The antibody Fv covered a patch of strands and an adjoining loop on the carboxypeptidase regulatory-like domain-containing protein from Hydrogenophaga, a surface mixing charged side chains with small residues and accessible backbone.

Target sequence: MPPFLSRPAARWAPVLLTGALAWPGLSSAHSLLLVCQPAADNMVQCKGEFSDGSDAAGMAVSVKAYDERVLAKGTLGGDSTWRFHPPEGEYFVRLEDGGEHSVEVDHTDVKP

Starting Fv: VH: QITLKESGPTLVKPTQTLTLTCTVSGFSLTKYDVHWIRQPPGKALEWLGVIYKSGATLYNAAFMSRLTITKDNSKNQVVLTMNNMDPVDTATYYCARSEEYSRDDTYWGQGTLVTVSS VL: DIQMTQSPSSLSASVGDRVTITCKASQDVGKFLAWYQQKPGKAPKLLIYDASKRATGVPDRFSGSGYGTDFTFTISSLQPEDIATYFCQQDHMAPYTFGQGTKLEIK

Co-folded model of the target and the binder:
């Protein structure tokens, strides 16, 4: 995380690891994926998952202003989606597990 | 020991500006957010606003035209300023600490009653 | 603003009784619902957060459940020291609104 940058959303690409190892105690790398799209009734719907296809249901999601104000909080439902009414102005959506995994989508990346 | 203590005037005349200070101990204002909440006598609690550890603020829209929250991290102080006080603003005013990822770390001050009357 | 409506507004129960209080949000708040206890002349004390998690030091007789708009707070076996007013609060979205409270008395 850069310490002095504004909070621009970053588009996260999945990291694919080829050549899986068979040894005990090694795990496939997985990263959070988050896609947000316009939805009905002037809402935004976001869907999260891990790059290995496992679901992110129940994970924390938030809408934040660039100055770190928390505009809304939610959790991904059983379908791994969450809807919110977008705030006016600049924002980003953060999906995280409360630990070391997180991903952000900038409001300018909310696309059909 | 974590403490928050509200201080300031207990009586304010209509139209005057209220200034309350929340003095904190046992934690750093660089690591925790501080909220202001008030409770009119016999009524529900009303959330007024928050100053985040970053210094950014978010206000209840009902009060934002006359409400300012500031802080001084080195003095362990959070200051509420509310302009144009009215008798309906009579309430006990609380400051409370929170942390974004853990509500379990929530602590409240004891509160201070502010009466607004002529 | 999200309105929080509690039921009942007051109740009276005996020591050992199970007590149930409900809270309804006017909009979906997910799990972001807290329960507070407030004794006369004191600040509110957090009992339950994230709908069902007990705050540190809160006895096991206090519990919460619910998701979305409908939430329940339960005291499994009422104790004399539980005389208080109980409030719900949503922290999904500012302003972080509170219920009007439920005044609990012991018979």
């Amino acid at each position: 995380m850069p310490p002095f940058l504004s909070r621009p959303a970053a588009r996260w690409a999945p990291v694919l690891l080829t050549g899986a190892l068979a040894w005990p105690g090694l795990s496939s790398a997985h990263s959070l994926l988050l896609v947000c799209q316009p939805a009905a009734d002037n809402m935004v719907q976001c869907k999260g998952e891990f790059s290995d296809g496992s679901d992110a249901a129940g994970m924390a999601v938030s809408v934040k202003a660039y100055d770190e104000r928390v505009l809304a909080k939610g959790t991904l439902g059983g379908d791994s989606t969450w809807r919110f009414h977008p705030p006016e102005g600049e924002y980003f959506v953060r999906l995280e597990d409360g630990g070391e995994h997180s991903v952000e989508v900038d409001h300018t990346d909310v696309k059909p | 020991q974590i403490t928050l203590k509200e201080s300031g005037p207990t009586l304010v005349k209509p139209t005057q500006t209220l200034t309350l200070t929340c003095t904190v101990s046992g934690f750093s204002l660089t690591k925790y957010d501080v909220h202001w909440i008030r409770q009119p006598p016999g009524k529900a609690l009303e959330w007024l606003g928050v100053i985040y550890k970053s210094g950014a603020t978010l206000y209840n829209a009902a009060f934002m035209s006359r409400l300012t929250i500031t802080k001084d991290n080195s003095k362990n102080q959070v200051v509420l300023t509310m302009n144009n006080m009215d008798p309906v603003d009579t309430a006990t005013y609380y400051c409370a600490r929170s942390e974004e990822y853990s509500r379990d770390d929530t602590y409240w001050g004891q509160g201070t009653l502010v009466t607004v009357s002529s | 603003d999200i309105q929080m409506t509690q039921s009942p507004s007051s109740l009276s129960a005996s020591v050992g009784d199970r007590v149930t209080i409900t809270c309804k949000a006017s909009q979906d708040v997910g799990k972001f619902l807290a329960w507070y206890q407030q004794k006369p002349g004191k600040a509110p004390k957090l009992l339950i957060y994230d709908a069902s998690k007990r705050a540190t030091g809160v006895p096991d007789r206090f519990s919460g459940s619910g998701y979305g708009t409908d939430f329940t707070f339960t005291i499994s076996s009422l104790q004399p020291e539980d005389i208080a007013t109980y409030f719900c609060q949503q922290d999904h979205m500012a302003p972080y609104t509170f219920g009007q409270g439920t005044k609990l008395e012991i018979k």

All structures and changes in binding described here were computed, and none was measured. Numbering runs sequentially along each chain, without an antibody scheme.

At the start, heavy-chain Y52 and A56 sat against the target's D67 to V70 loop, while heavy-chain E100 and Y101 reached target K64 and E96, respectively. The light chain covered target K73 to T75.

## Design 1: light-chain H92Y

Light-chain H92Y, in CDR-L3, gave a far poorer predicted binder than the starting Fv. The histidine had made two hydrogen bonds to the backbone of target K73, one through its own backbone. The tyrosine variant could not be placed reliably on the target, so there were no new contacts to interpret.

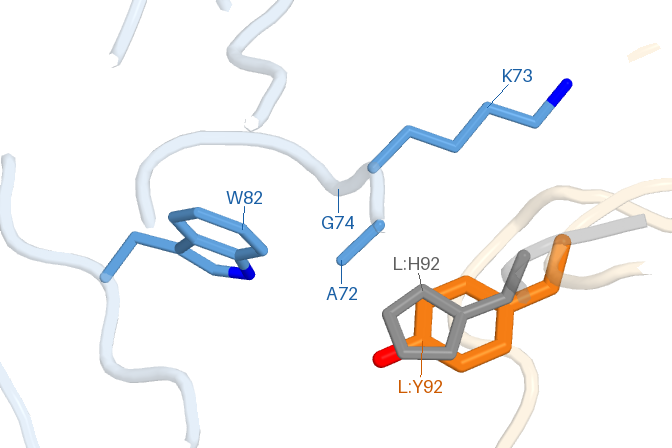
Light-chain H92Y near target A72, K73, G74 and W82, with the old side chain in gray, the new one in orange and target residues in blue. In every panel, a dashed line is a polar contact in that particular model; the text follows the consensus of the predictions, so the two can differ.

## Design 2: heavy-chain Y52R

With heavy-chain Y52R, in CDR-H2, the modelled interaction got much weaker. The tyrosine had rested against target R69 and hydrogen-bonded to the backbone of V70. An arginine might repel R69, but without a dependable model of the complex this remained a guess.

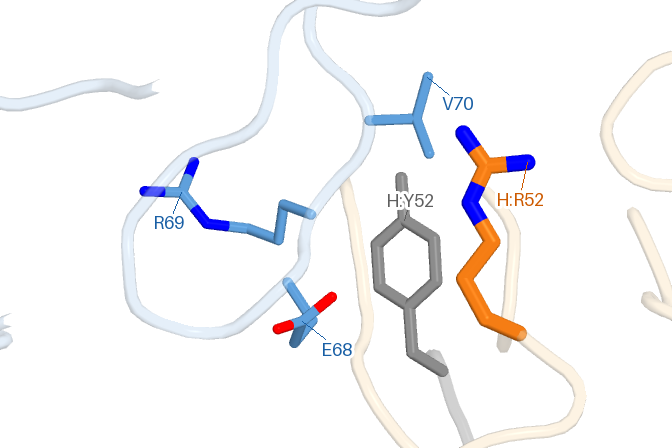
Heavy-chain Y52R beside target E68, R69 and V70.

## Design 3: light-chain F32M

Light-chain F32M, in CDR-L1, produced a far better predicted binder and became the best design so far. Phenylalanine had lain across target K73, G74 and T75, whereas methionine touched only the first two. Elsewhere, heavy-chain Y101 gained contact with target G98, and light-chain Y96 with target K73. The flexible side chain may have let the neighbouring loops settle better than the rigid ring did. The following designs carried this mutation.

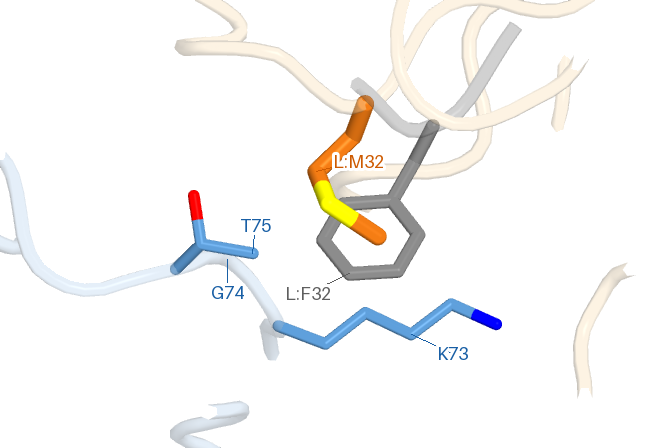
Light-chain F32M with target K73, G74 and T75.

## Design 4: light-chain M93W

The predicted effect of light-chain M93W, in CDR-L3, was strongly negative. Methionine had only grazed target L71, while tryptophan pressed against L71 and A72. Meanwhile, a hydrogen bond from heavy-chain S54 to the backbone of target D67 disappeared. The bulky ring perhaps gained local contact at the expense of the overall fit.

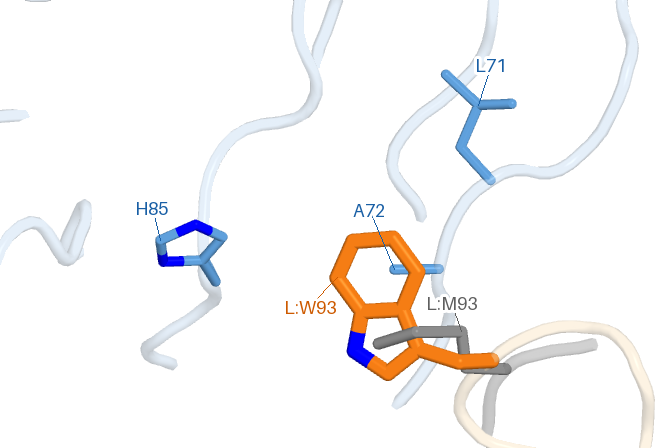
Light-chain M93W near target L71, A72 and H85.

## Design 5: heavy-chain Y101K

Heavy-chain Y101K, in CDR-H3, left predicted binding about the same and was not kept. Tyrosine had hydrogen-bonded to target E96 and touched E96 and G98; lysine formed a salt bridge with E96 instead. Light-chain H92 picked up target W82, but the heavy-chain S54 bond and the contact of light-chain Y96 with target K73 were lost. These changes apparently balanced out.

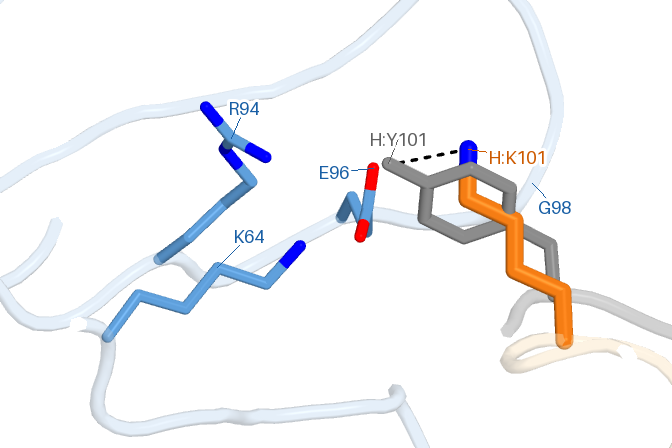
Heavy-chain Y101K among target K64, R94, E96 and G98.

## Design 6: light-chain Y96F

Light-chain Y96F, in CDR-L3, was expected to reduce affinity. Tyrosine had leaned on target K73, but without the hydroxyl the ring made no consistent target contact. That contact had also vanished in design 5 at no net cost, so the hydroxyl may have had another role, such as supporting the loops.

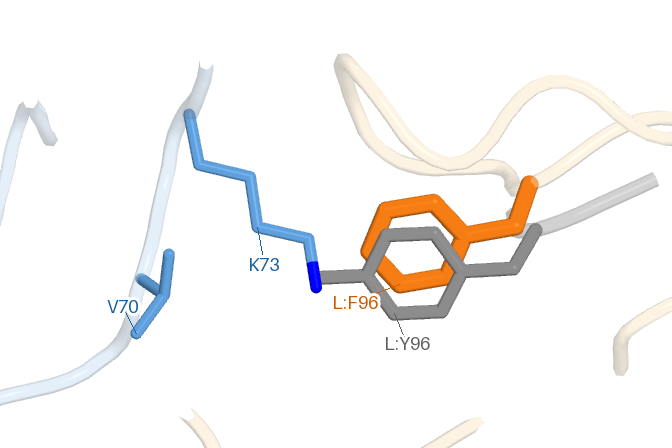
Light-chain Y96F with target V70 and K73.

## Design 7: heavy-chain Y52T

Heavy-chain Y52T made a poorer predicted binder than the best design so far. Tyrosine had covered target R69 and V70 and bonded to the V70 backbone. Threonine held no lasting contact, and the Fv sat differently on the target. It was probably too short to anchor this loop.

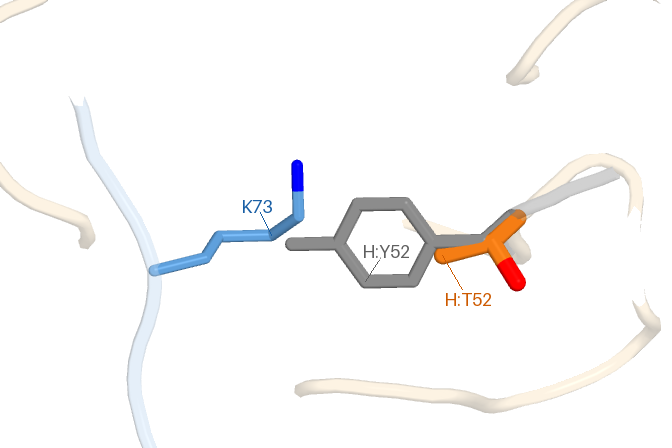
Heavy-chain Y52T and target K73, with the previous binder superimposed on the new pose.

## Design 8: heavy-chain A56Q

The modelled interaction got weaker with heavy-chain A56Q, in CDR-H2. Alanine had tucked against target R69; glutamine touched D67 instead, and heavy-chain S54 lost its bond to the D67 backbone. This suggested little room for a longer side chain.

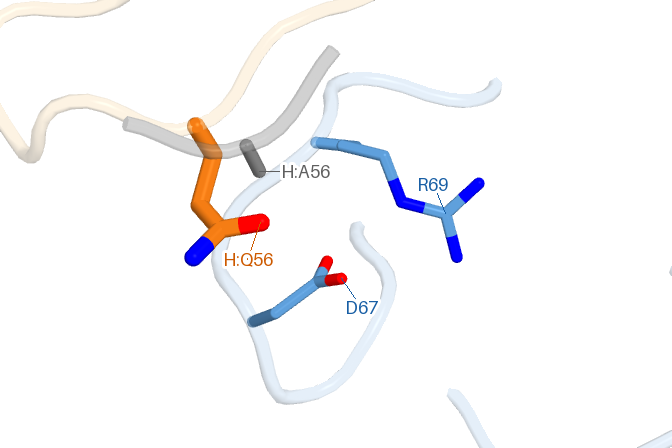
Heavy-chain A56Q beside target D67 and R69.

## Design 9: heavy-chain A56Y

Heavy-chain A56Y had a negative predicted effect. Like glutamine, tyrosine traded target R69 for D67, and the heavy-chain S54 bond went with it. The aromatic surface apparently could not make up for alanine's close fit.

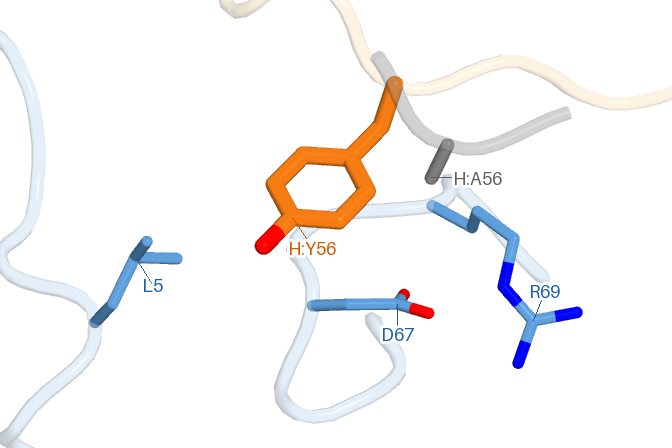
Heavy-chain A56Y near target L5, D67 and R69.

## Design 10: heavy-chain Y101R

After heavy-chain Y101R, the modelled interaction was about as strong as before, so tyrosine stayed. A salt bridge to target E96 replaced the hydrogen bond and ring packing, while heavy-chain S54 and light-chain Y96 again lost their contacts. Neither positive residue offered a net gain, possibly because pairing charges carries a cost in shedding water.

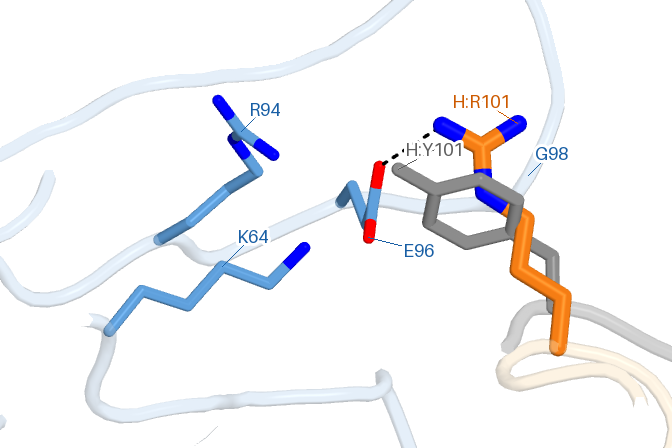
Heavy-chain Y101R among target K64, R94, E96 and G98.

## Design 11: heavy-chain A56H

Heavy-chain A56H was expected to reduce affinity. Histidine also touched target D67 in place of R69, and the heavy-chain S54 bond was lost. Three different side chains behaving alike pointed to size as the problem. The missing bond alone was an unlikely cause, since designs 5 and 10 had tolerated its loss.

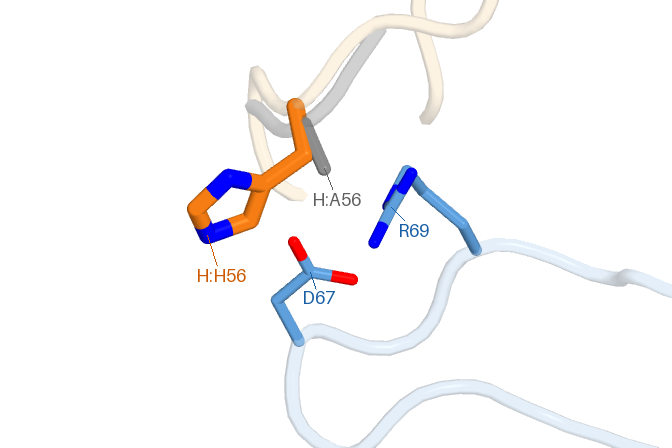
Heavy-chain A56H beside target D67 and R69.

## Design 12: heavy-chain Y52E

Heavy-chain Y52E yielded a poorer predicted binder. Glutamate nevertheless kept the packing against target R69 and V70 and a hydrogen bond to the V70 backbone. Heavy-chain L58 gained target R69, heavy-chain Y101 exchanged target G98 for A60, and the heavy-chain S54 bond disappeared. These contacts did not clearly explain the result, although every replacement tried at position 52 lacked the aromatic ring.

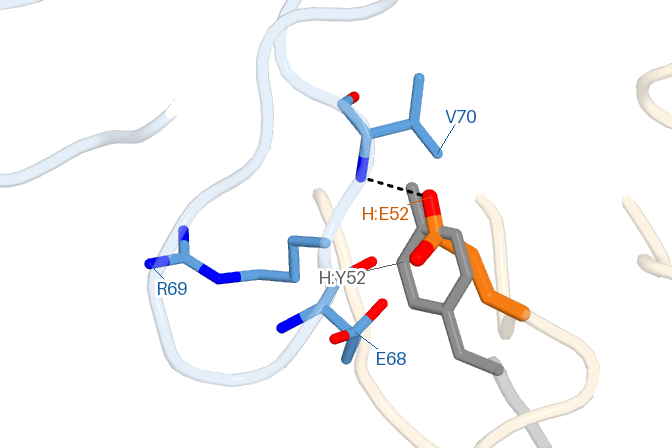
Heavy-chain Y52E with target E68, R69 and V70.

## Design 13: light-chain H92I

With light-chain H92I, the modelled interaction got far weaker. Isoleucine preserved the backbone-to-backbone hydrogen bond with target K73 but lost histidine's second bond to that backbone. Its side chain cannot hydrogen-bond, and its branched shape may also have fitted badly against the strand.

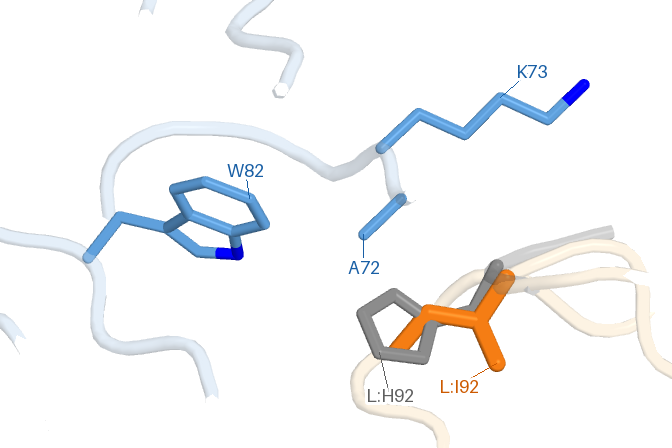
Light-chain H92I near target A72, K73 and W82.

## Design 14: heavy-chain Y101W

Heavy-chain Y101W was expected to enhance affinity, and it joined light-chain F32M in the best design so far. Tryptophan retained a hydrogen bond to target E96, while its packing moved from E96 and G98 to A60, V61, K73 and G74. Heavy-chain E100 gained a backbone hydrogen bond to target K73, although light-chain Y96 lost touch with that lysine. The indole probably suited this spot because it could spread over small residues on the strands while still donating a hydrogen bond.

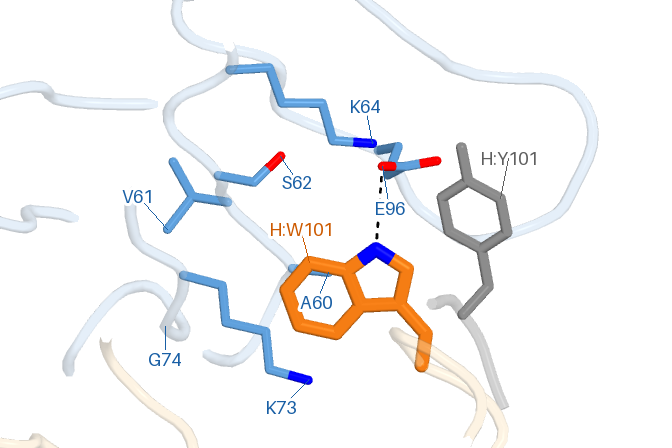
Heavy-chain Y101W with target A60, V61, S62, K64, K73, G74 and E96.

## Design 15: light-chain H92Y

Light-chain H92Y, this time added to the double mutant, had a negative predicted effect. Tyrosine kept the backbone pairing with target K73 and lay against A72, K73 and W82, while heavy-chain W101 gained target S62. As with isoleucine, however, the second bond to the K73 backbone was missing, and extra packing seemingly could not replace it.

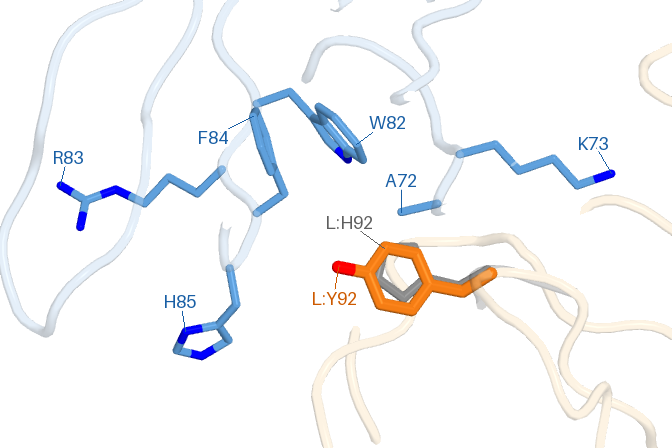
Light-chain H92Y among target A72, K73, W82, R83, F84 and H85.

## What the predictions favored

The best design overall was design 14, light-chain F32M + heavy-chain Y101W, a far better predicted binder than the start, with a confidently modelled interface.

Its sequence: VH: QITLKESGPTLVKPTQTLTLTCTVSGFSLTKYDVHWIRQPPGKALEWLGVIYKSGATLYNAAFMSRLTITKDNSKNQVVLTMNNMDPVDTATYYCARSEEWSRDDTYWGQGTLVTVSS VL: DIQMTQSPSSLSASVGDRVTITCKASQDVGKMLAWYQQKPGKAPKLLIYDASKRATGVPDRFSGSGYGTDFTFTISSLQPEDIATYFCQQDHMAPYTFGQGTKLEIK

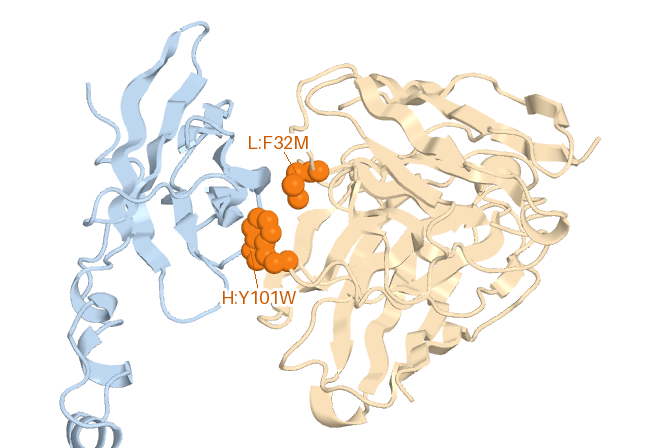
The whole final complex, with the target in pale blue, the binder in pale orange, and light-chain M32 and heavy-chain W101 as orange spheres.

The interface centred on target K73. Around it, the predictions favored flexible methionine at light-chain 32, hydrogen-bonding histidine at light-chain 92 and tyrosine over phenylalanine at light-chain 96. At heavy-chain 101 they preferred a broad aromatic that could also bond to target E96, whereas a positive charge brought no gain. Along the target's loop, they favored tyrosine at heavy-chain 52 and small alanine at heavy-chain 56. Salt bridges from light-chain D91 to target K73 and heavy-chain E100 to target K64 persisted, as did light-chain K31 against target T75, but these positions were never varied.

The changes to avoid, by these predictions, were added bulk at heavy-chain 56 or light-chain 93, removal of the ring at heavy-chain 52, and giving up a hydrogen bond to the target's backbone for more hydrophobic surface at light-chain 92.